# Nanobody substitutions against a PTS sugar transporter IIB subunit

The surface this nanobody covers is a patch of loops and neighboring helices that mixes small polar, basic and hydrophobic side chains. It belongs to the target, subunit IIB of a PTS sugar transporter from Lactobacillaceae. All structures and binding effects here are computed predictions, not experimental findings.

Target sequence: MIKVLFVCSQGMSSAIAEKALVDEAKKESVELDANAVSTQLVEKALDTNQYQVLLVAPQIKHRYPIMKQYADAHNIPAVQIEPMAYSPLGGKKLLKEVHDALK

Starting nanobody: QVKLEESGGGLVQAGGSLRLSCAASGSTSGIDTVGWFRQAPGKEREFVADIIIGDGETYYADSVKGRFTIYRDNYKNTVYLQMNSLKPEDTAVYYCNASVIFPFSDYWGQGTQVTVSS

Predicted starting complex, target first:
Amino acid sequence: MIKVLFVCSQGMSSAIAEKALVDEAKKESVELDANAVSTQLVEKALDTNQYQVLLVAPQIKHRYPIMKQYADAHNIPAVQIEPMAYSPLGGKKLLKEVHDALK
Amino acid sequence: QVKLEESGGGLVQAGGSLRLSCAASGSTSGIDTVGWFRQAPGKEREFVADIIIGDGETYYADSVKGRFTIYRDNYKNTVYLQMNSLKPEDTAVYYCNASVIFPFSDYWGQGTQVTVSS
Repeated sequence: MIKVLFVCSQGMSSAIAEKALVDEAKKESVELDANAVSTQLVEKALDTNQYQVLLVAPQIKHRYPIMKQYADAHNIPAVQIEPMAYSPLGGKKLLKEVHDALK
Repeated sequence: QVKLEESGGGLVQAGGSLRLSCAASGSTSGIDTVGWFRQAPGKEREFVADIIIGDGETYYADSVKGRFTIYRDNYKNTVYLQMNSLKPEDTAVYYCNASVIFPFSDYWGQGTQVTVSS
């Protein structure tokens, strides 16, 4: 089971990108679970649950350095999601980014 | 489409204060994050501060932390940057940025000049 954590803003949030990723994982027979939290909650989420990848939404790209620090503290990779992967049609690209980060 | 207009720039002596304004118009309901960036001559544009519209969470570059405050007006589609204890190193063109989600888009203002004299 690959456990990924999206960090995003509170607005529309990651729901569309999460669905696209989970749907693509299911299509490829990859066991993957996705959760999302806001920037205020990411450190607590990493402290309380085990994740394998932190996925940073494109609208908070300027906060990537601090997100990477949180991920490094838990010995997991952080991925800056490319804007084209953060969409209803971006599931395959996003799953590739997850796999590449776990290599 | 979103249009951003910056104002409030000018000439100020070191130690002084300015307040920049970023007024958003057009299709503003999708704006997720508003931020300020600056560019000094011959340098790359650098991040200053941002605010997440939904919860008001702010984040600052280390170089301005404690001196600058970003906040929004609940009545207006306007975000402010209060700049205190200004230094000559703060001299730059200041740009407002708004990020919109789905599809992801960035919008930029045309910039406002801030000049801090010694």

Numbering is sequential along each chain and follows no antibody scheme. Each mutant is made from, and compared with, the parent, meaning the best design so far. The first parent is the starting nanobody, which cannot be placed reliably on the target.

1. What Asp106Trp produces is essentially unaltered predicted binding. This CDR3 position trades a small acid for a large aromatic ring, but neither form settles on the target, so there are no contacts to compare. The parent stays.

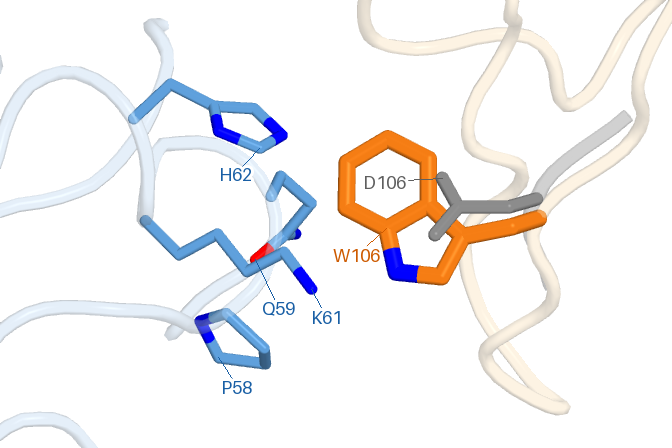
Asp106Trp, with the old side chain gray, the new one orange, and target Pro58, Gln59, Lys61 and His62 blue. Here and below, any dashes link polar atoms that lie close in one sampled model; some don't hold up in repeat predictions, and the text doesn't count them.

2. With Thr33Val included, the binder is predicted to outbind the parent. It now takes a defined position, with Val33 of CDR1 against target Gln59. Valine keeps threonine's branched shape but replaces the hydroxyl with a methyl, which may suit the carbon stretch of the glutamine. Val33 is carried forward.

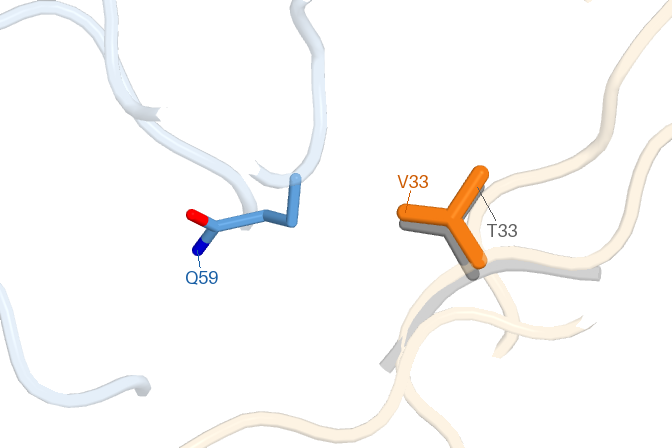
Thr33Val beside target Gln59.

3. Against the target, the Ile52Ala, Thr58Glu and Tyr59Trp form is predicted to perform worse than the parent. In the parent's CDR2, Ile52 rests on target Ser9 and Arg63, Thr58 grazes that arginine, and Tyr59 lies against target Arg63 and Ile66. The mutant has no dependable placement and is dropped. Disturbed packing around the arginine is plausible, though no single substitution can be blamed.

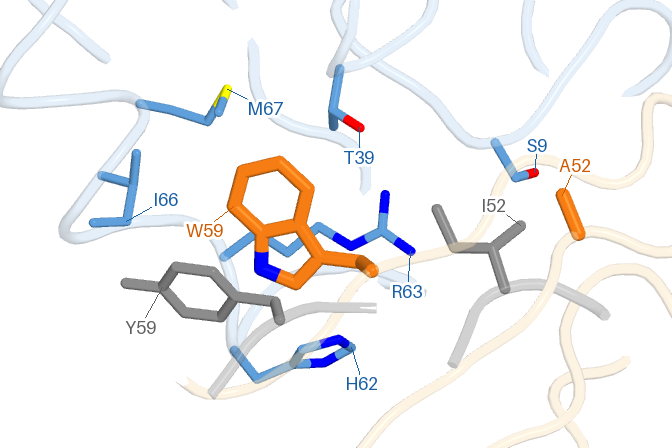
Tyr59Trp and Ile52Ala near target Ser9, Thr39, Arg63 and Ile66.

4. The expectation is that Asp50Trp, Glu57Leu and Ser99Thr together weaken binding greatly. The parent's Asp50 and Glu57 both form salt bridges with target Arg63. Glu57 also hydrogen-bonds to target Thr39, while Ser99 meets target Gln59. Hydrophobic replacements cannot balance the arginine's charge, which probably explains why a defined binding mode disappears. None is kept.

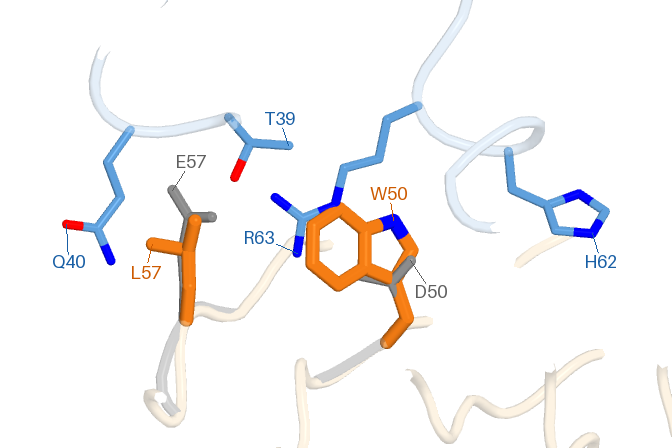
Asp50Trp and Glu57Leu laid onto the parent's pose, with target Thr39, Gln40, His62 and Arg63.

5. For Tyr59Met, predicted affinity is down. The tyrosine lies against target Arg63 and Ile66, whereas the methionine mutant cannot be placed with confidence. A flexible chain seems a poor substitute for a flat ring beside these residues, and Tyr59 stays.

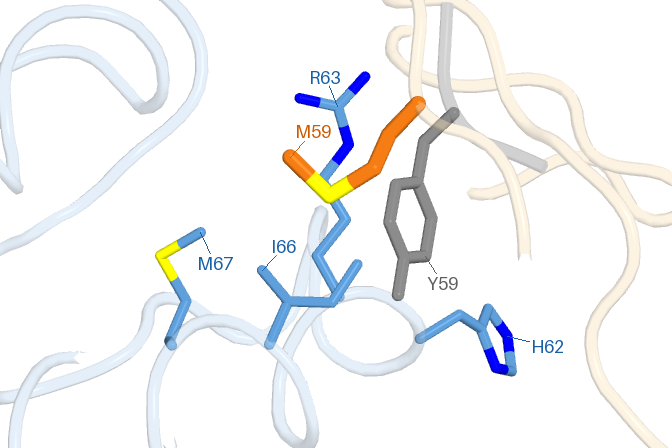
Tyr59Met near target His62, Arg63, Ile66 and Met67.

6. Asp55Thr, Ser99Asn and Phe102Leu produce about the same modelled binding as the parent. Position 55 gives up hydrogen bonds to target Gln10 and Gln40 and simply rests on the former. Asn99 adds a hydrogen bond to the backbone of target Gln59. Leu102 keeps target Ile16 but loses target Ser13 and Pro88. Gains and losses may cancel, and the parent stands.

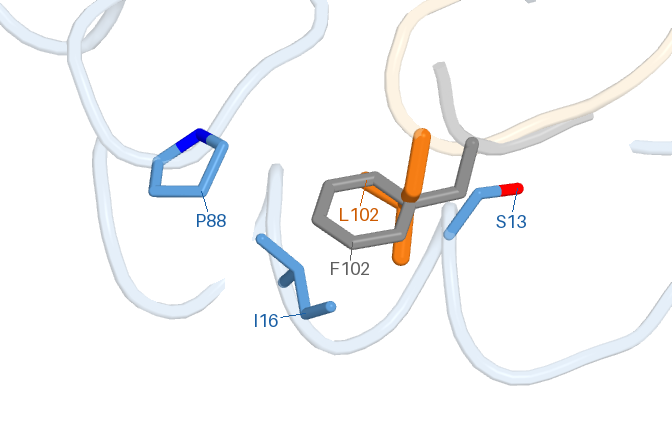
Phe102Leu with target Ser13, Ile16 and Pro88.

7. With Asp55Ser and Phe104Pro, the binder is expected to track the parent closely. Ser55 only brushes target Gln10, and Pro104 keeps target Pro83 but not Pro58 or Gln59. The binder shifts: Asp32 loses its hydrogen bonds to target Ser9 and Gln59, and Val33 leaves that glutamine. New packing may compensate, as Phe47, Asp50 and Glu57 meet target Ile66, Arg63 and Ser9, respectively. Neither substitution is kept.

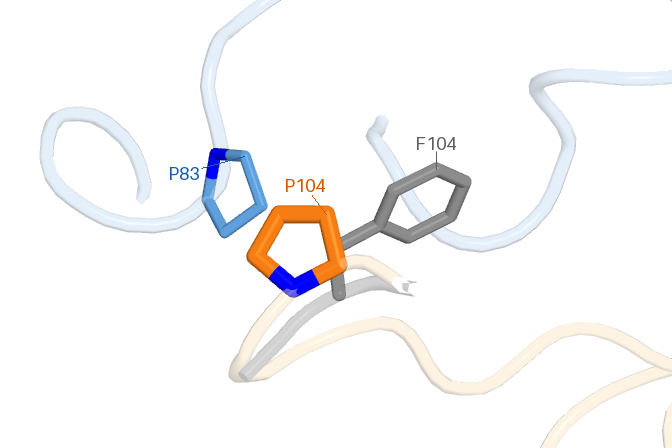
Phe104Pro beside target Pro83, with the parent laid onto the mutant's pose.

8. The Ile101Gly form is predicted to perform better than the parent. Both residues make only glancing contact with target Ser13 and Gln59, and glycine also grazes target Tyr86. That hardly explains the gain, although losing a bulky branched side chain might let CDR3 bend more comfortably. Gly101 is carried forward.

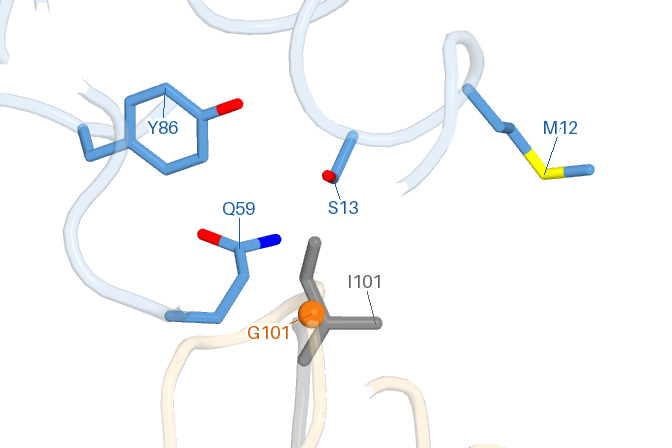
Ile101Gly with target Met12, Ser13, Gln59 and Tyr86.

9. The prediction is that Phe104Met weakens binding. The CDR3 phenylalanine spans target Pro58, Gln59 and Pro83, while methionine reaches only the first two. Aromatic rings pack well against prolines, and the broad ring probably bridges this patch better. Phe104 stays.

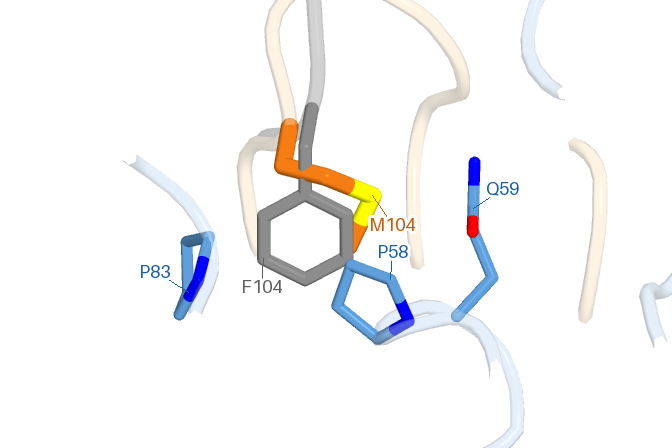
Phe104Met with target Pro58, Gln59 and Pro83.

10. For Ile52Val, Asp55Gly and Phe102Asn, computed affinity falls. Val52 retains target Ser9 but loses target Thr39 and Arg63, and Gly55 gives up a faint contact with target Gln40. Asn102 meets target Ser13, Ile16 and Ser87 and hydrogen-bonds to the backbone of target Tyr86, but leaves target Pro88. The new bond may not repay the lost hydrophobic packing. All three are dropped.

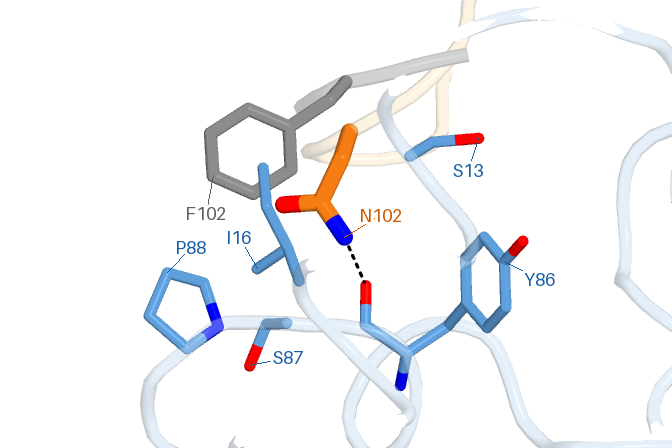
Phe102Asn with target Ser13, Ile16, Tyr86, Ser87 and Pro88.

11. What Val100Ile and Phe102Tyr produce is tighter predicted binding. Ile100 just reaches target Gln59, where valine has no steady contact. Tyr102 keeps a ring on target Ile16 and Pro88 and adds target Ser87, although Ile52 loses target Thr39. A ring with a polar tip may suit this mixed patch, but the two effects are not separated. Both substitutions are carried forward.

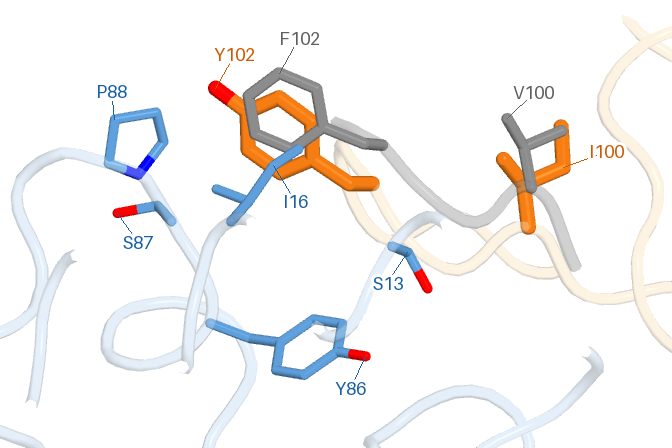
Phe102Tyr and Val100Ile with target Ile16, Tyr86, Ser87 and Pro88.

12. With Asp55Thr alone, the binder is predicted to underperform the parent. Aspartate hydrogen-bonds to target Gln40, while threonine only lies against target Gln10 and Gln40. Losing that bond seems to outweigh the gains elsewhere, where Asp32 hydrogen-bonds to target Ser9 and Tyr102 meets target Ser13. Asp55 stays.

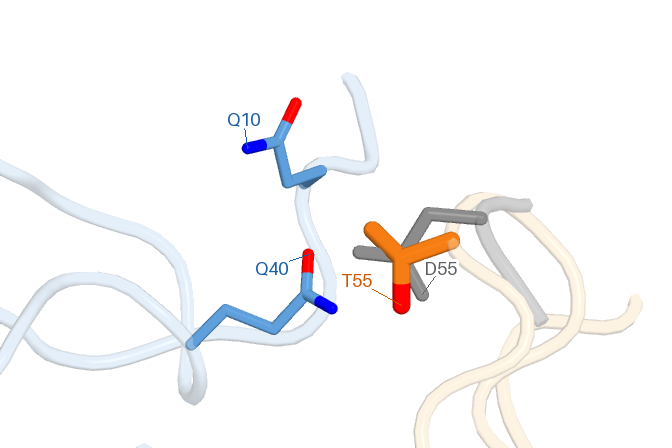
Asp55Thr with target Gln10 and Gln40.

13. Against the target, the Ile52Val, Ser99Thr and Asp106Glu form is modelled to perform better than the parent. Val52 keeps target Ser9 but leaves target Arg63. Thr99 still rests on target Gln59 and adds a hydrogen bond to its backbone. Glu106 preserves the salt bridge with target Lys61 and, probably through its extra length, hydrogen-bonds to target His62. Phe104 also gains contact with that lysine. The new bonds may account for the improvement, and all three substitutions are carried forward.

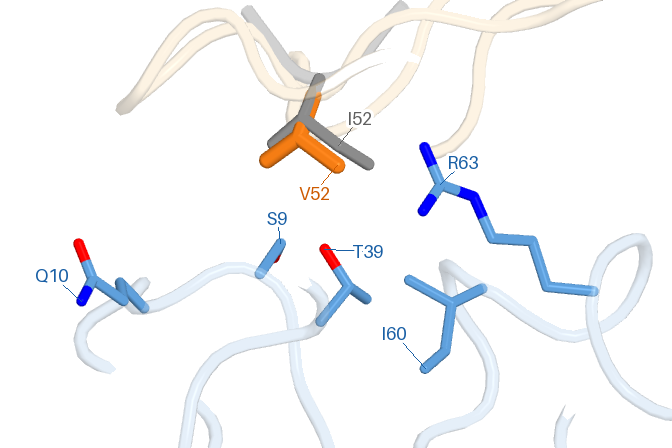
Ile52Val with target Ser9, Gln10, Thr39, Ile60 and Arg63.

14. Asp55Trp, Thr58Asn and Tyr102Trp are expected to weaken binding sharply. Position 55 only skims the area around target Gln10 and Ser38 in either form, as position 58 does target Arg63. Trp102 keeps the tyrosine's partners and adds target Tyr86, and Asp32 gains a hydrogen bond to target Gln59. These contacts do not explain the loss, though the added bulk may be hard to accommodate. The parent stays.

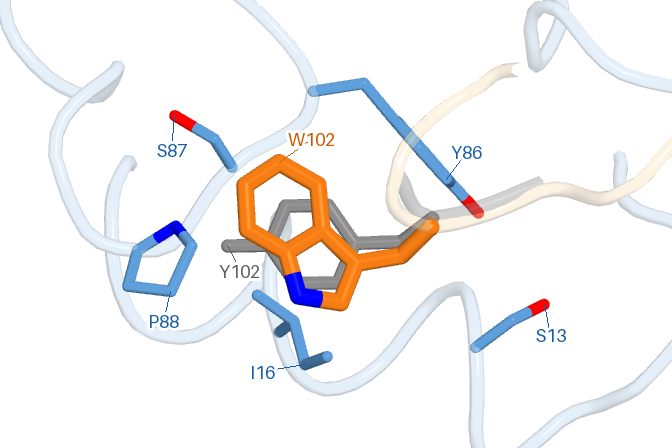
Tyr102Trp with target Ser13, Ile16, Tyr86, Ser87 and Pro88.

15. For Asp55Thr on the current parent, predicted affinity is about level. Aspartate here only grazes target Gln10, Ser38 and Gln40, and threonine is similarly loose against target Ser9 and Gln40. Unlike in mutant 12, there is no hydrogen bond to lose, which may explain the difference. Asp55 is retained.

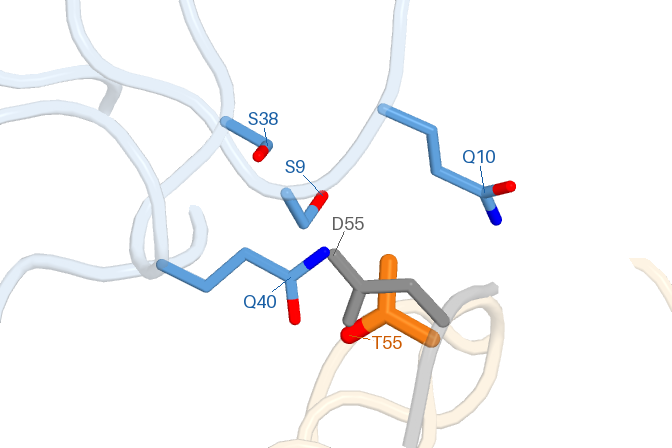
Asp55Thr with target Ser9, Gln10, Ser38 and Gln40.

16. Asn97Leu produces weaker modelled binding. Either residue makes only marginal contact with target His62, and the losses lie elsewhere. Thr99 and Phe104 lose their hydrogen bond and packing, respectively, at target Gln59, and Asp50 no longer packs against target Arg63. Asparagine may help hold CDR3 in shape from its base, and it stays.

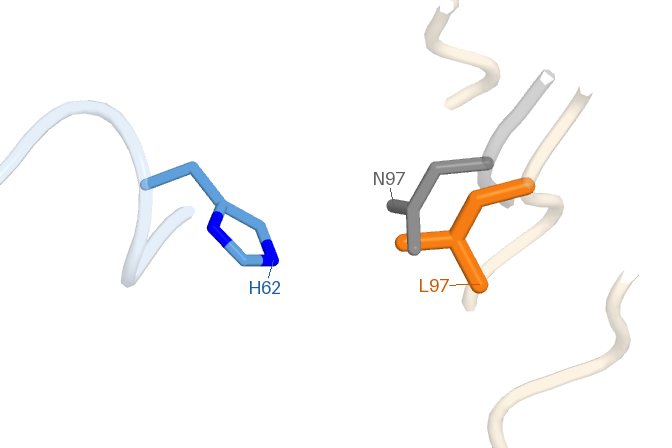
Asn97Leu beside target His62.

17. With Gly101Leu and Tyr102Phe, the binder is predicted to fall far short of the parent. Gly101 skims target Ser13, Gln59 and Tyr86, and Tyr102 covers target Ile16, Ser87 and Pro88, but the mutant has no reliable placement. Earlier parents dock with Phe102, so suspicion falls on bulk at 101, in line with mutant 8, though leucine is not tested alone. Neither is kept.

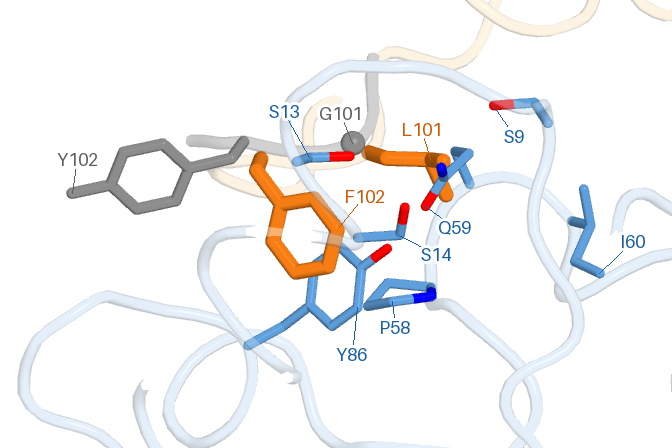
Tyr102Phe and Gly101Leu laid onto the parent's pose, near target Ser13, Pro58, Gln59 and Tyr86.

18. The Glu57Leu and Tyr102Trp form is predicted to perform far worse than the parent, and it has no well-defined binding mode. Leucine cannot reproduce Glu57's salt bridge with target Arg63 or its hydrogen bond to target Thr39, while tryptophan enlarges the ring that sits on target Ile16, Ser87 and Pro88. Both Leu57 mutants lose their placement, whereas mutant 14 docks with Trp102. This points to the missing acid, although tryptophan may also cost. Both are dropped.

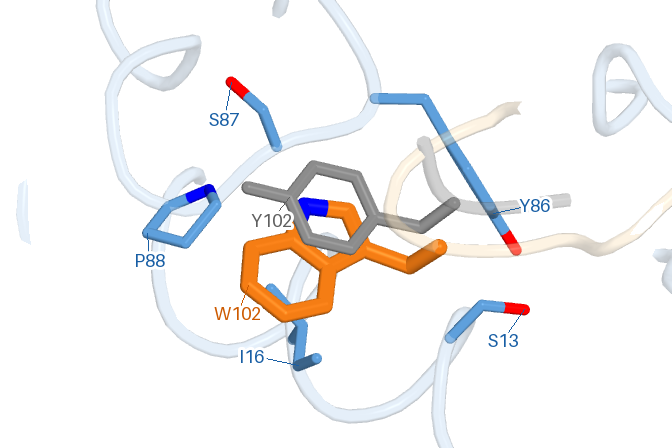
Tyr102Trp near target Ser13, Ile16, Tyr86, Ser87 and Pro88.

The best design overall is mutant 13, which carries Thr33Val, Ile52Val, Ser99Thr, Val100Ile, Ile101Gly, Phe102Tyr and Asp106Glu. It is predicted to bind far better than the starting nanobody, and its modelled interface is confident.

Final nanobody: QVKLEESGGGLVQAGGSLRLSCAASGSTSGIDVVGWFRQAPGKEREFVADIVIGDGETYYADSVKGRFTIYRDNYKNTVYLQMNSLKPEDTAVYYCNATIGYPFSEYWGQGTQVTVSS

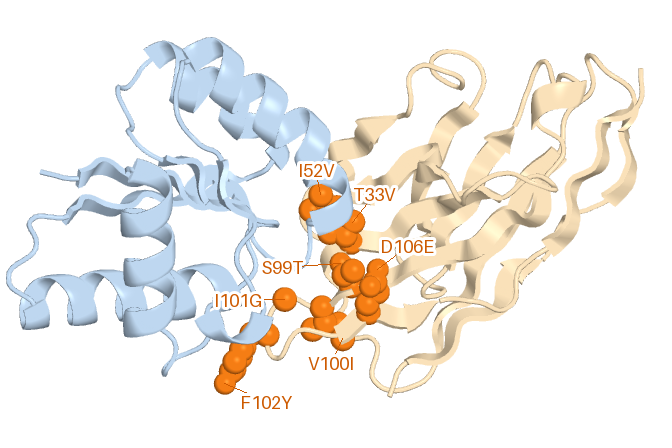
The final complex, with the target pale blue, the binder pale orange and side chains that differ from the start as orange spheres.

The predictions favor a binder that surrounds target Arg63 with acids at 50 and 57 and a tyrosine at 59, whose ring also covers target Ile66. Target Gln59 is a second center, met by the binder's Asp32 and compact branched side chains, Val33 and Thr99. Aromatic rings suit the target's prolines, with Phe104 across target Pro58 and Pro83 and Tyr102 on target Ile16 and Pro88. Glu106 pairs with target Lys61 and joins framework Phe37 at target His62, while Val52 rests on target Ser9. Gly101 and Asn97 appear to matter through loop shape. Of the retained substitutions, only Val33 and Gly101 show a predicted benefit in isolation; the others come in groups.

The predictions disfavor methionine in place of the rings at 59 or 104, and leucine at 97. Combined mutants also argue against hydrophobic replacements for the acids at 50 and 57, bulk at 101 and tryptophan at 102. Position 55 is more tolerant, but no mutant that replaces its aspartate improves on its parent.